# Designing a minibinder against a Maricaulis STAS domain

The target is a STAS domain-containing protein from Maricaulis.

Target sequence: MHRATDVEKSVTRVRFTGVWTMDEFEPNKAMLAELESAAPACVEYDLTNVPAINSAGIGMLILANDRFSKAGIAFQITGATGAVAQILDVAKIRDLITIV

Starting binder: SLSSSLFAKTPAGKRFLRKLRKFTDKVMDDDGYSTDETAYEFVKIGYDRAKFVRKFVKNEKDVKLLDELFEEAKEELKELKERIKKLKARRKQ

In silico complex, binder last:
């Protein structure tokens, strides 16, 4: 699941829905390859509709950040609230990825 | 606080990022990885992050959250490791 946004601004926004678990690895891997190939100026992961994230989800965020960084693509996270925001905070994700 | 010291800039943080890059390249580019092996590496990255950050967290509430994340990751890694073992055993038939 994902949604592309305004290419004229060179920002691609991907909105996720549902719990981030290890079952999402292959779709996430395919999506990352597509985003890298499109090479937008910035990718935004919108977590507004994500109620929970676990260690697998943190791994997916860290991997995405590494791949985008290598490709020169800025990366940011928006919409994290509640339990998701708490998990991102304790894992110190803000040290690696901009969270708006 | 620990967050203001920018973990990514410390020697330990830089070593973590270098190790991470080798894993992410392998995960994304190696056609020989099964679905379960790919899942294992993703969970392992999250596990390693939680384990490393745990060394610097002092707040009791944050420690509890990290320990929950750590234990969840351990169980996922154990399950994935067993599934990978079974997959390799079937390939011998």
């Amino acid at each position: 699941m994902h949604r592309a946004t305004d290419v004229e601004k060179s920002v691609t926004r991907v909105r996720f829905t549902g719990v981030w678990t290890m079952d999402e690895f292959e779709p996430n891997k395919a999506m990352l390859a597509e985003l890298e190939s499109a090479a937008p100026a910035c990718v935004e992961y919108d977590l507004t509709n994500v109620p929970a994230i676990n260690s697998a989800g943190i791994g997916m965020l860290i991997l995405a950040n590494d791949r985008f960084s290598k490709a020169g693509i800025a990366f940011q996270i928006t919409g994290a609230t509640g339990a998701v925001a708490q998990i991102l905070d304790v894992a110190k994700i803000r040290d690696l990825i901009t969270i708006v | 606080s620990l967050s203001s010291s920018l973990f990514a800039k410390t020697p330990a943080g830089k070593r973590f990022l270098r190790k991470l890059r080798k894993f992410t390249d392998k995960v994304m580019d190696d056609d020989g990885y099964s679905t379960d092996e790919t899942a294992y590496e993703f969970v392992k990255i999250g596990y390693d992050r939680a384990k490393f950050v745990r060394k610097f967290v002092k707040n009791e509430k944050d420690v509890k959250l990290l320990d929950e994340l750590f234990e969840e990751a351990k169980e996922e890694l154990k399950e994935l490791k067993e599934r990978i073992k079974k997959l390799k055993a079937r390939r011998k038939q």

All structures and binding effects here are model predictions, so experiments might show something different.

## Helix 4 and the surrounding contacts

What does p.Phe7Asn/p.Asp62Met/p.Leu69Asn do to the starting binder? The variant scores below the start, which remains the incumbent, or best design so far. Binder Leu69 rests against target Asn54, Ser55 and Ile58, whereas asparagine only grazes the surface. Binder position 7 also loses a backbone hydrogen bond to target Asp95. Either loss could contribute.

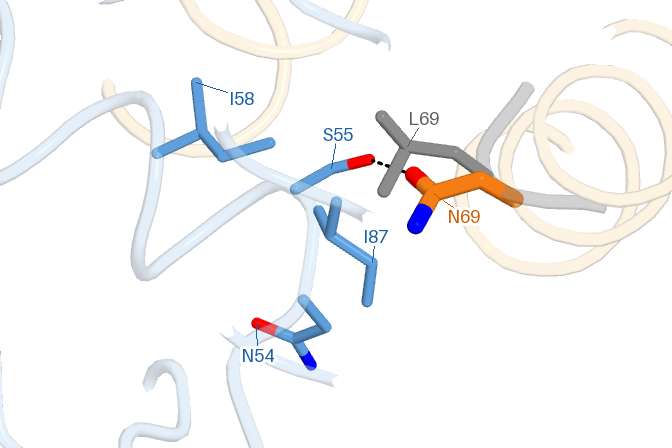
The p.Leu69Asn swap, with the old side chain gray, the new one orange, and target Asn54, Ser55, Ile58 and Ile87 blue. Here and below, any dashes link polar atoms that lie close in one sampled model; the discussion ignores those that don't recur across predictions.

How does p.Met28Asp/p.Arg49Asn fare? It scores far below the incumbent. Binder Met28 normally lies against target Lys29, Leu32, Leu63 and Arg67, while binder Arg49 hydrogen-bonds to the target backbone at Ala91 and Lys92. Short polar replacements probably cannot do either job, though the variant yields no reliable complex to inspect.

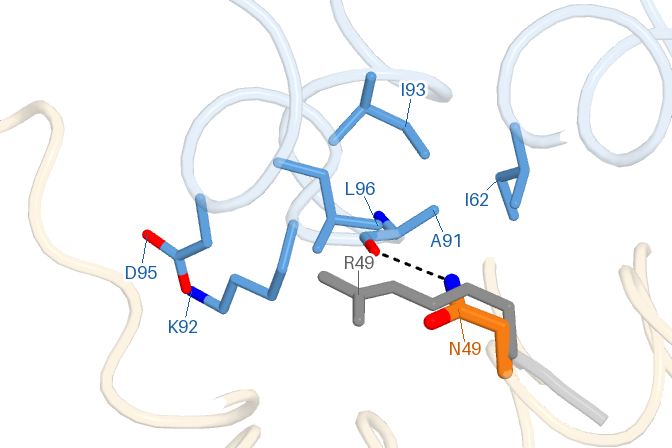
The p.Arg49Asn swap near target Ile62, Ala91, Lys92 and Leu96.

Does shortening an acid with p.Glu76Asp matter? The variant scores about level with the incumbent and is not kept. Aspartate, one carbon shorter, loses the hydrogen bond to target Asn54, which suggests that this bond contributes little.

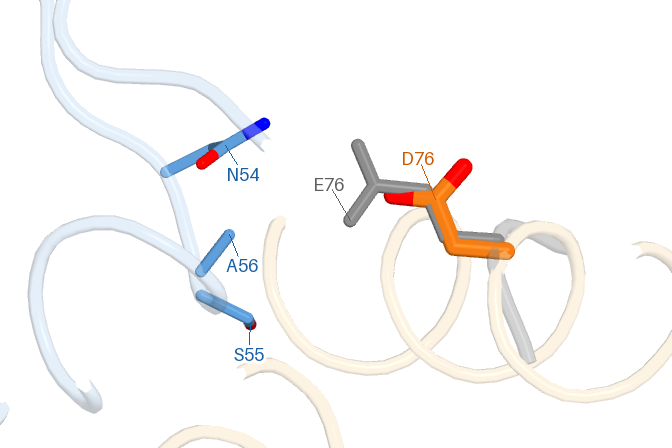
The p.Glu76Asp swap beside target Asn54, Ser55 and Ala56.

What follows from p.Val53Met/p.Asp62Ile/p.Ala73Asn? This combination scores far below the incumbent. Originally, binder Val53 meets target Lys92, binder Asp62 meets target Val90, and binder Ala73 skims target Ser55. Bulkier replacements may crowd these sites, but without a dependable model of the complex, the cause stays open.

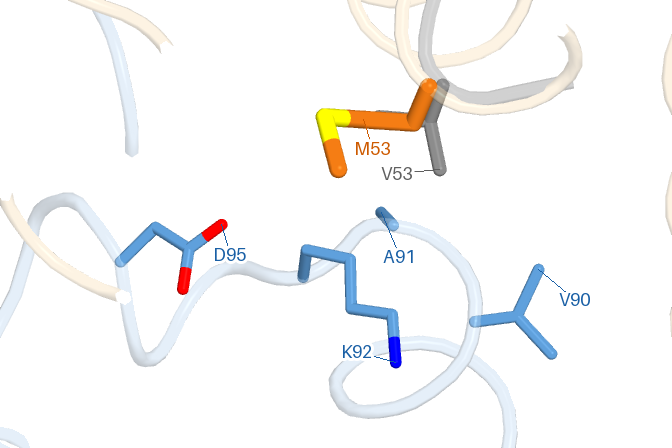
The p.Val53Met swap with target Val90, Ala91, Lys92 and Asp95.

What if p.Leu66His/p.Leu69Trp puts two rings on helix 4? The result is roughly a tie, and the incumbent stays. Binder His66 still touches target Val90. Binder Trp69 hydrogen-bonds to target Ser55 and spreads over target Ile58, Ile87, Val90 and Ala91. Meanwhile, binder Glu72 loses hydrogen bonds, possibly offsetting the wider coverage.

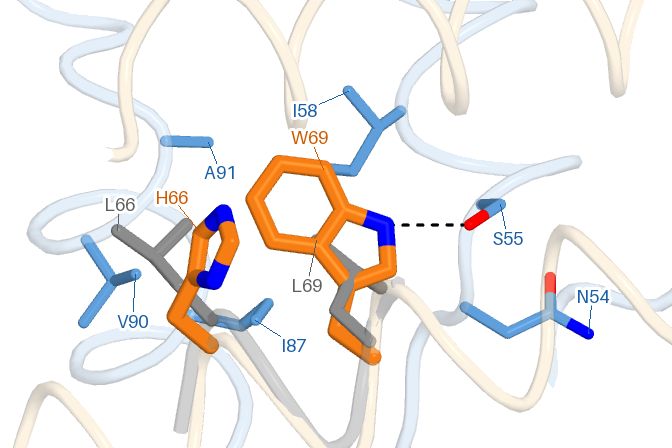
The p.Leu66His/p.Leu69Trp swaps among target Ser55, Ile58, Ile87 and Val90.

How does an added hydroxyl, p.Phe7Tyr, affect the design? It scores about the same as the incumbent and is set aside. Tyrosine makes no lasting target contact, so the original backbone hydrogen bond to target Asp95 appears dispensable.

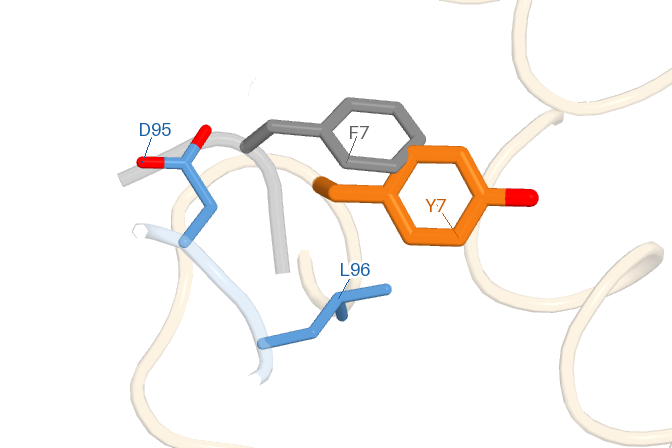
The p.Phe7Tyr swap near target Asp95 and Leu96.

## Across helices 2, 3 and 4

Where does p.Asp25Gln/p.Met28Trp/p.Glu72Ser land? It scores below the incumbent. Binder Trp28 keeps methionine's partners, but neutral Gln25 gives up salt bridges to target Arg67 and Lys70. The short binder Ser72 also lacks glutamate's hydrogen bonds to target Asn54 and Ser55. These polar losses are plausible causes, although tryptophan's bulk cannot be excluded.

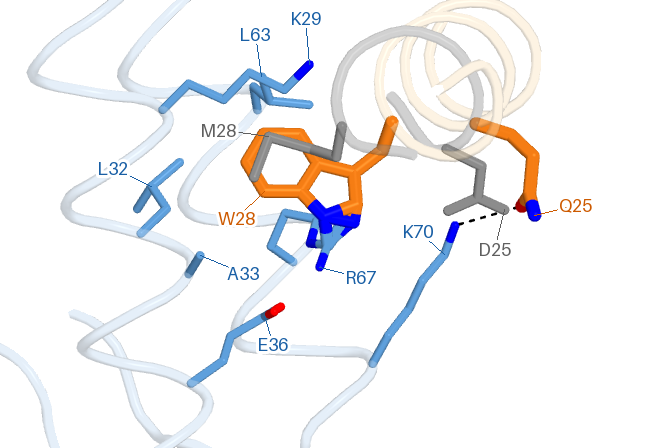
The p.Asp25Gln/p.Met28Trp swaps facing target Lys29, Leu32, Leu63, Arg67 and Lys70.

What comes of p.Thr35Lys/p.Val43Gly/p.Glu76Tyr? The variant scores on a par with the incumbent, which is retained. Glycine removes most of the packing between binder position 43 and target Ala56, but binder Tyr76 now reaches that alanine, and binder Lys35 meets target Asp23. Gains and losses may balance.

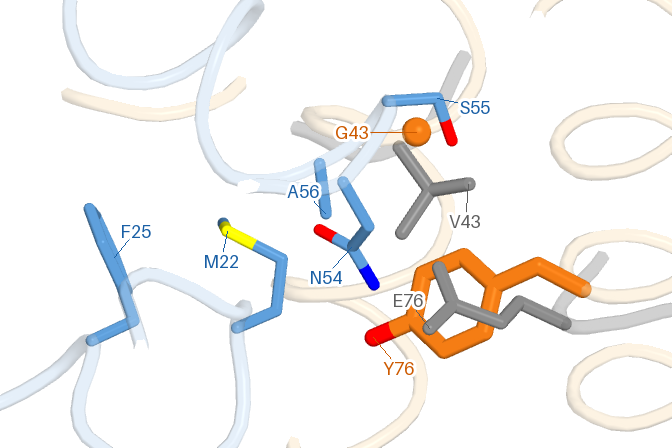
The p.Val43Gly/p.Glu76Tyr swaps around target Asn54, Ser55 and Ala56.

How does the binder respond to p.Phe42Tyr/p.Leu69Thr/p.Ala73Lys? It scores far below the incumbent and cannot be placed reliably on the target. Binder Phe42 occupies a nonpolar patch formed by target Phe25, Gly59, Met60 and Leu63, where burying a hydroxyl could be costly. Shrinking binder Leu69 or adding lysine near target Ser55 could also be responsible.

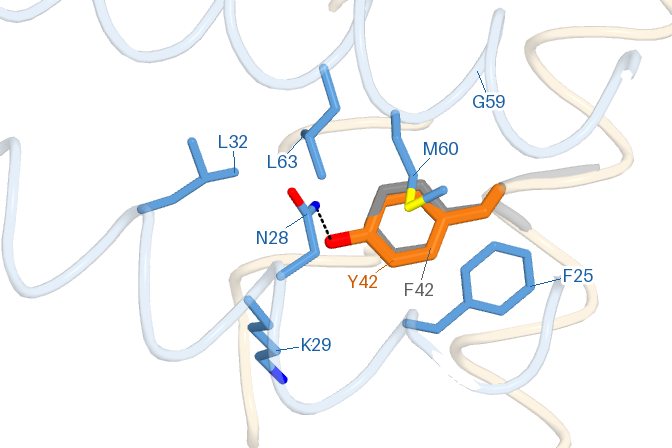
The p.Phe42Tyr swap amid target Phe25, Gly59, Met60 and Leu63.

What does a larger hydrophobic side chain do in p.Leu65Phe? This single swap scores below the incumbent. Leucine touches target Val90, and phenylalanine adds target Gln86 and Ile87. Elsewhere, binder Val27 leaves target Leu63 and binder Glu72 loses its bonds to target Ser55. The ring may gain local contact at the expense of the overall fit.

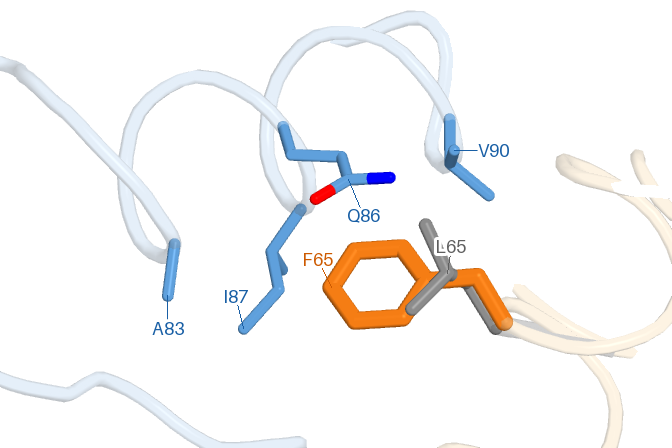
The p.Leu65Phe swap beside target Gln86, Ile87 and Val90.

What happens with p.Thr24Ser/p.Thr38Ile? The pair scores above the incumbent and takes its place. Binder position 24 trades contacts with target Leu63 and Asp66 for a hydrogen bond to target Arg67, while binder Ile38 gains packing against target Phe25. Binder Leu2, Phe16 and Leu20 also reach target Leu96, Ile62 and Leu63, respectively. Better nonpolar coverage may explain the gain, but neither swap is tested alone.

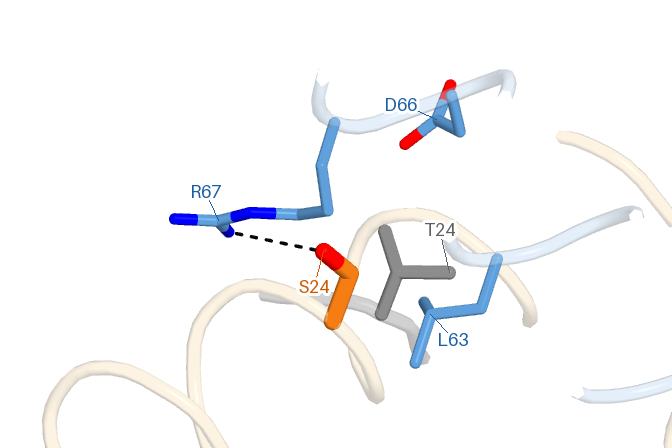
The p.Thr24Ser swap with target Leu63, Asp66 and Arg67.

How does p.Leu2His/p.Phe23Met/p.Ile45Tyr compare? It scores far below the new incumbent, and the binder shifts on the target. Binder Ile45 fits against target Gly59 and Ile62, but tyrosine only brushes the latter, perhaps because it is too large. Binder His2 loses target Leu96, while binder position 23 has no stable target contact before or after.

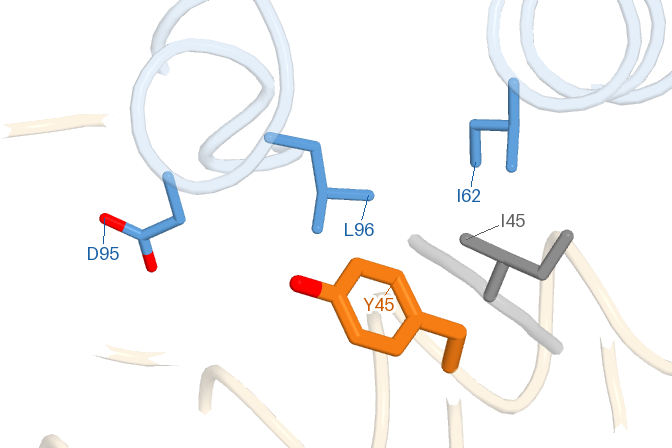
The p.Ile45Tyr swap near target Ile62, Asp95 and Leu96, with the old binder overlaid on the new pose.

What is the effect of p.Asp25Phe/p.Lys61Glu/p.Leu66Ile? The variant scores below the incumbent. Binder Ile66 keeps target Val90, and binder position 61 loses only a glancing touch with target Gln86. Binder Phe25, however, cannot form salt bridges to target Arg67 and Lys70. Both variants lacking this aspartate fall behind, suggesting that its charge matters, though neither isolates it.

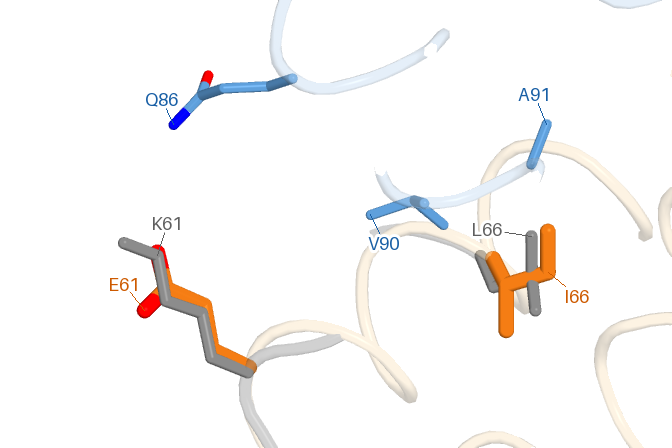
The p.Lys61Glu/p.Leu66Ile swaps near target Gln86, Val90 and Ala91.

Where does p.Arg49Gly/p.Leu80Ile leave the design? It scores below the incumbent. Glycine erases arginine's hydrogen bonds to the target backbone and its packing against target Ile62, Lys92 and Leu96. Binder Ile80 also loses target Met22. New contacts between binder helix 1 and target Asp95 apparently fail to compensate.

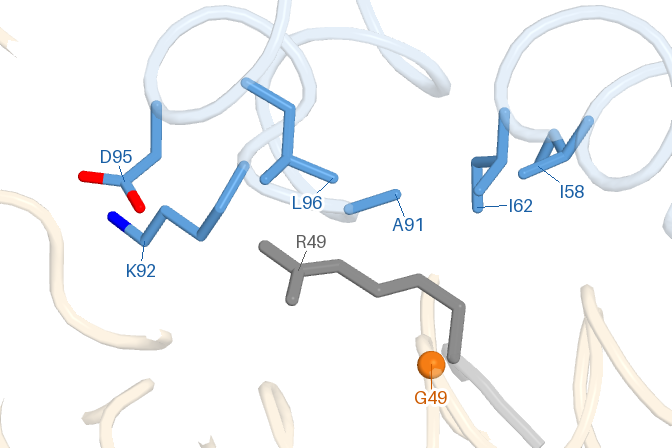
The p.Arg49Gly swap opposite target Ile62, Ala91, Lys92 and Leu96.

## Helix 3 and the rim

What does removing a methyl group with p.Ala39Gly do? The variant scores above the incumbent and is carried forward. Alanine sits against target Met22, which glycine hardly reaches, so local contact does not explain the gain. The helices may settle differently: binder Arg21 now packs against target Asp66 and binder Ser24 against target Leu63, although binder Asp25 loses its bridge to target Lys70.

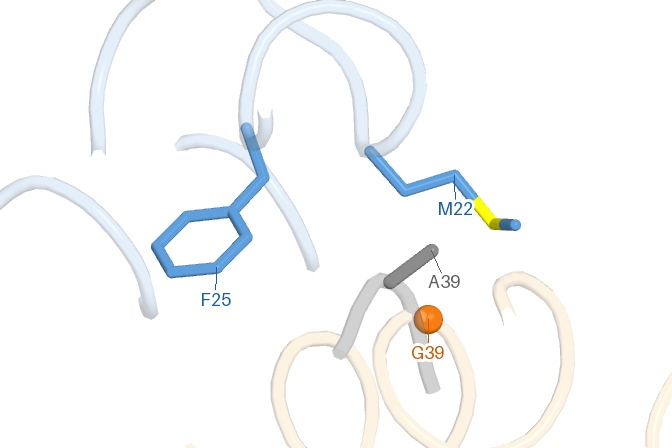
The p.Ala39Gly swap beside target Met22 and Phe25.

Does p.Arg90Ala make a difference? It scores essentially level with the incumbent and is not adopted. Neither side chain at this position, near the binder's C-terminus, makes a persistent contact with the target.

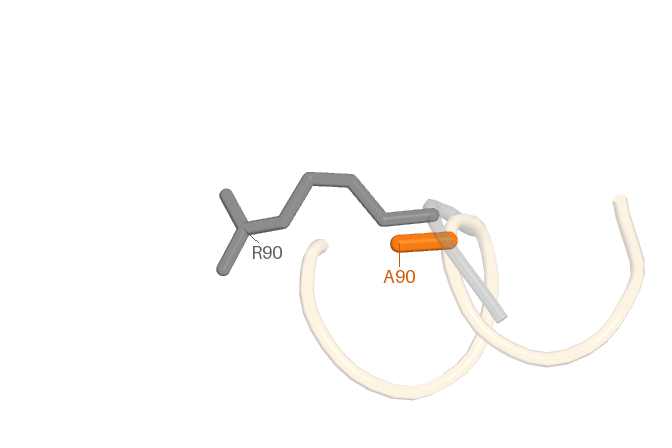
The p.Arg90Ala swap, with no target residue close enough to draw.

How does p.Thr35Gln/p.Val43Thr/p.Glu60Pro turn out? Scoring above the incumbent, it replaces it. The longer binder Gln35 rests on target Met22, which threonine only skimmed. Binder Thr43 loosens contact with target Ala56, and binder position 60 still has no steady partner. Binder Glu72 also regains a hydrogen bond to target Ser55. No single swap can take the credit.

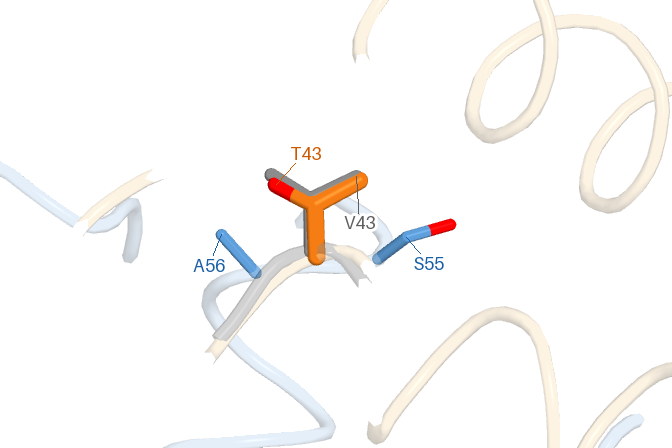
The p.Val43Thr swap next to target Ser55 and Ala56.

What if p.Glu72Gln replaces an acid with an amide? The variant scores about even with the incumbent, which stands. The hydrogen bond to target Ser55 disappears while binder Glu76 gains one to target Asn54, suggesting that polar contacts here can substitute for each other.

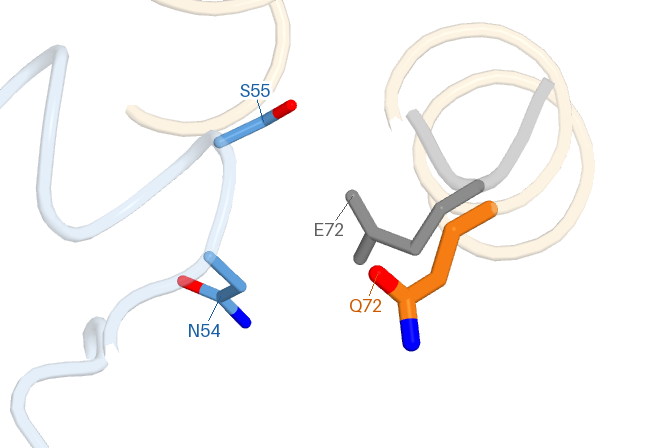
The p.Glu72Gln swap beside target Asn54 and Ser55.

## The whole interface

The best design carries p.Thr24Ser/p.Thr35Gln/p.Thr38Ile/p.Ala39Gly/p.Val43Thr/p.Glu60Pro. It scores far above the start, and its interface is predicted with confidence.

Final binder: SLSSSLFAKTPAGKRFLRKLRKFSDKVMDDDGYSQDEIGYEFTKIGYDRAKFVRKFVKNPKDVKLLDELFEEAKEELKELKERIKKLKARRKQ

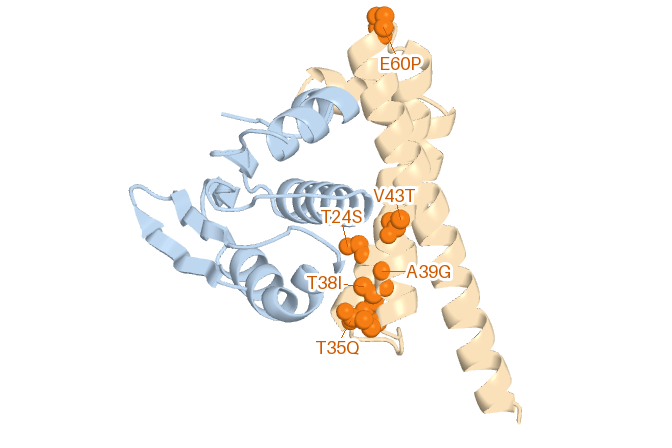
The final complex, with the target pale blue, the binder pale orange, and side chains that differ from the start as orange spheres.

The predictions favor a close nonpolar fit over target Phe25, Gly59, Met60, Ile62 and Leu63. Binder Phe42 and Ile45 supply it, supported by Phe16, Leu20, Phe23 and Val27, while binder Met28 extends it to target Leu32. On binder helix 4, leucines at 65 and 66 cover target Val90, and Leu69 covers target Ile58 and Ile87. Tryptophan at binder position 69 is tolerated alongside His66, whereas both combinations with a small polar residue there score lower.

Around this core, the models favor binder Arg49, whose long chain packs against the target while reaching its backbone at Ala91 and Lys92 and its acidic Asp95. They also appear to favor binder Asp25 opposite target Arg67. Glycine at binder position 39 is the only gain traced to a single swap. The binder's Ser24 and Ile38 are favored as a pair, and its Gln35, Thr43 and Pro60 as a group. Individual hydrogen bonds to target Asn54 and Ser55 seem negotiable.

For predicted binding, avoid phenylalanine at binder position 65. On the less certain evidence of combined swaps, also avoid removing binder Arg49 or Asp25, placing tyrosine at 42 or 45, putting an acid at 28, or enlarging binder Val53 and Ala73. Extra contacts from a larger side chain do not by themselves make a better design against this target.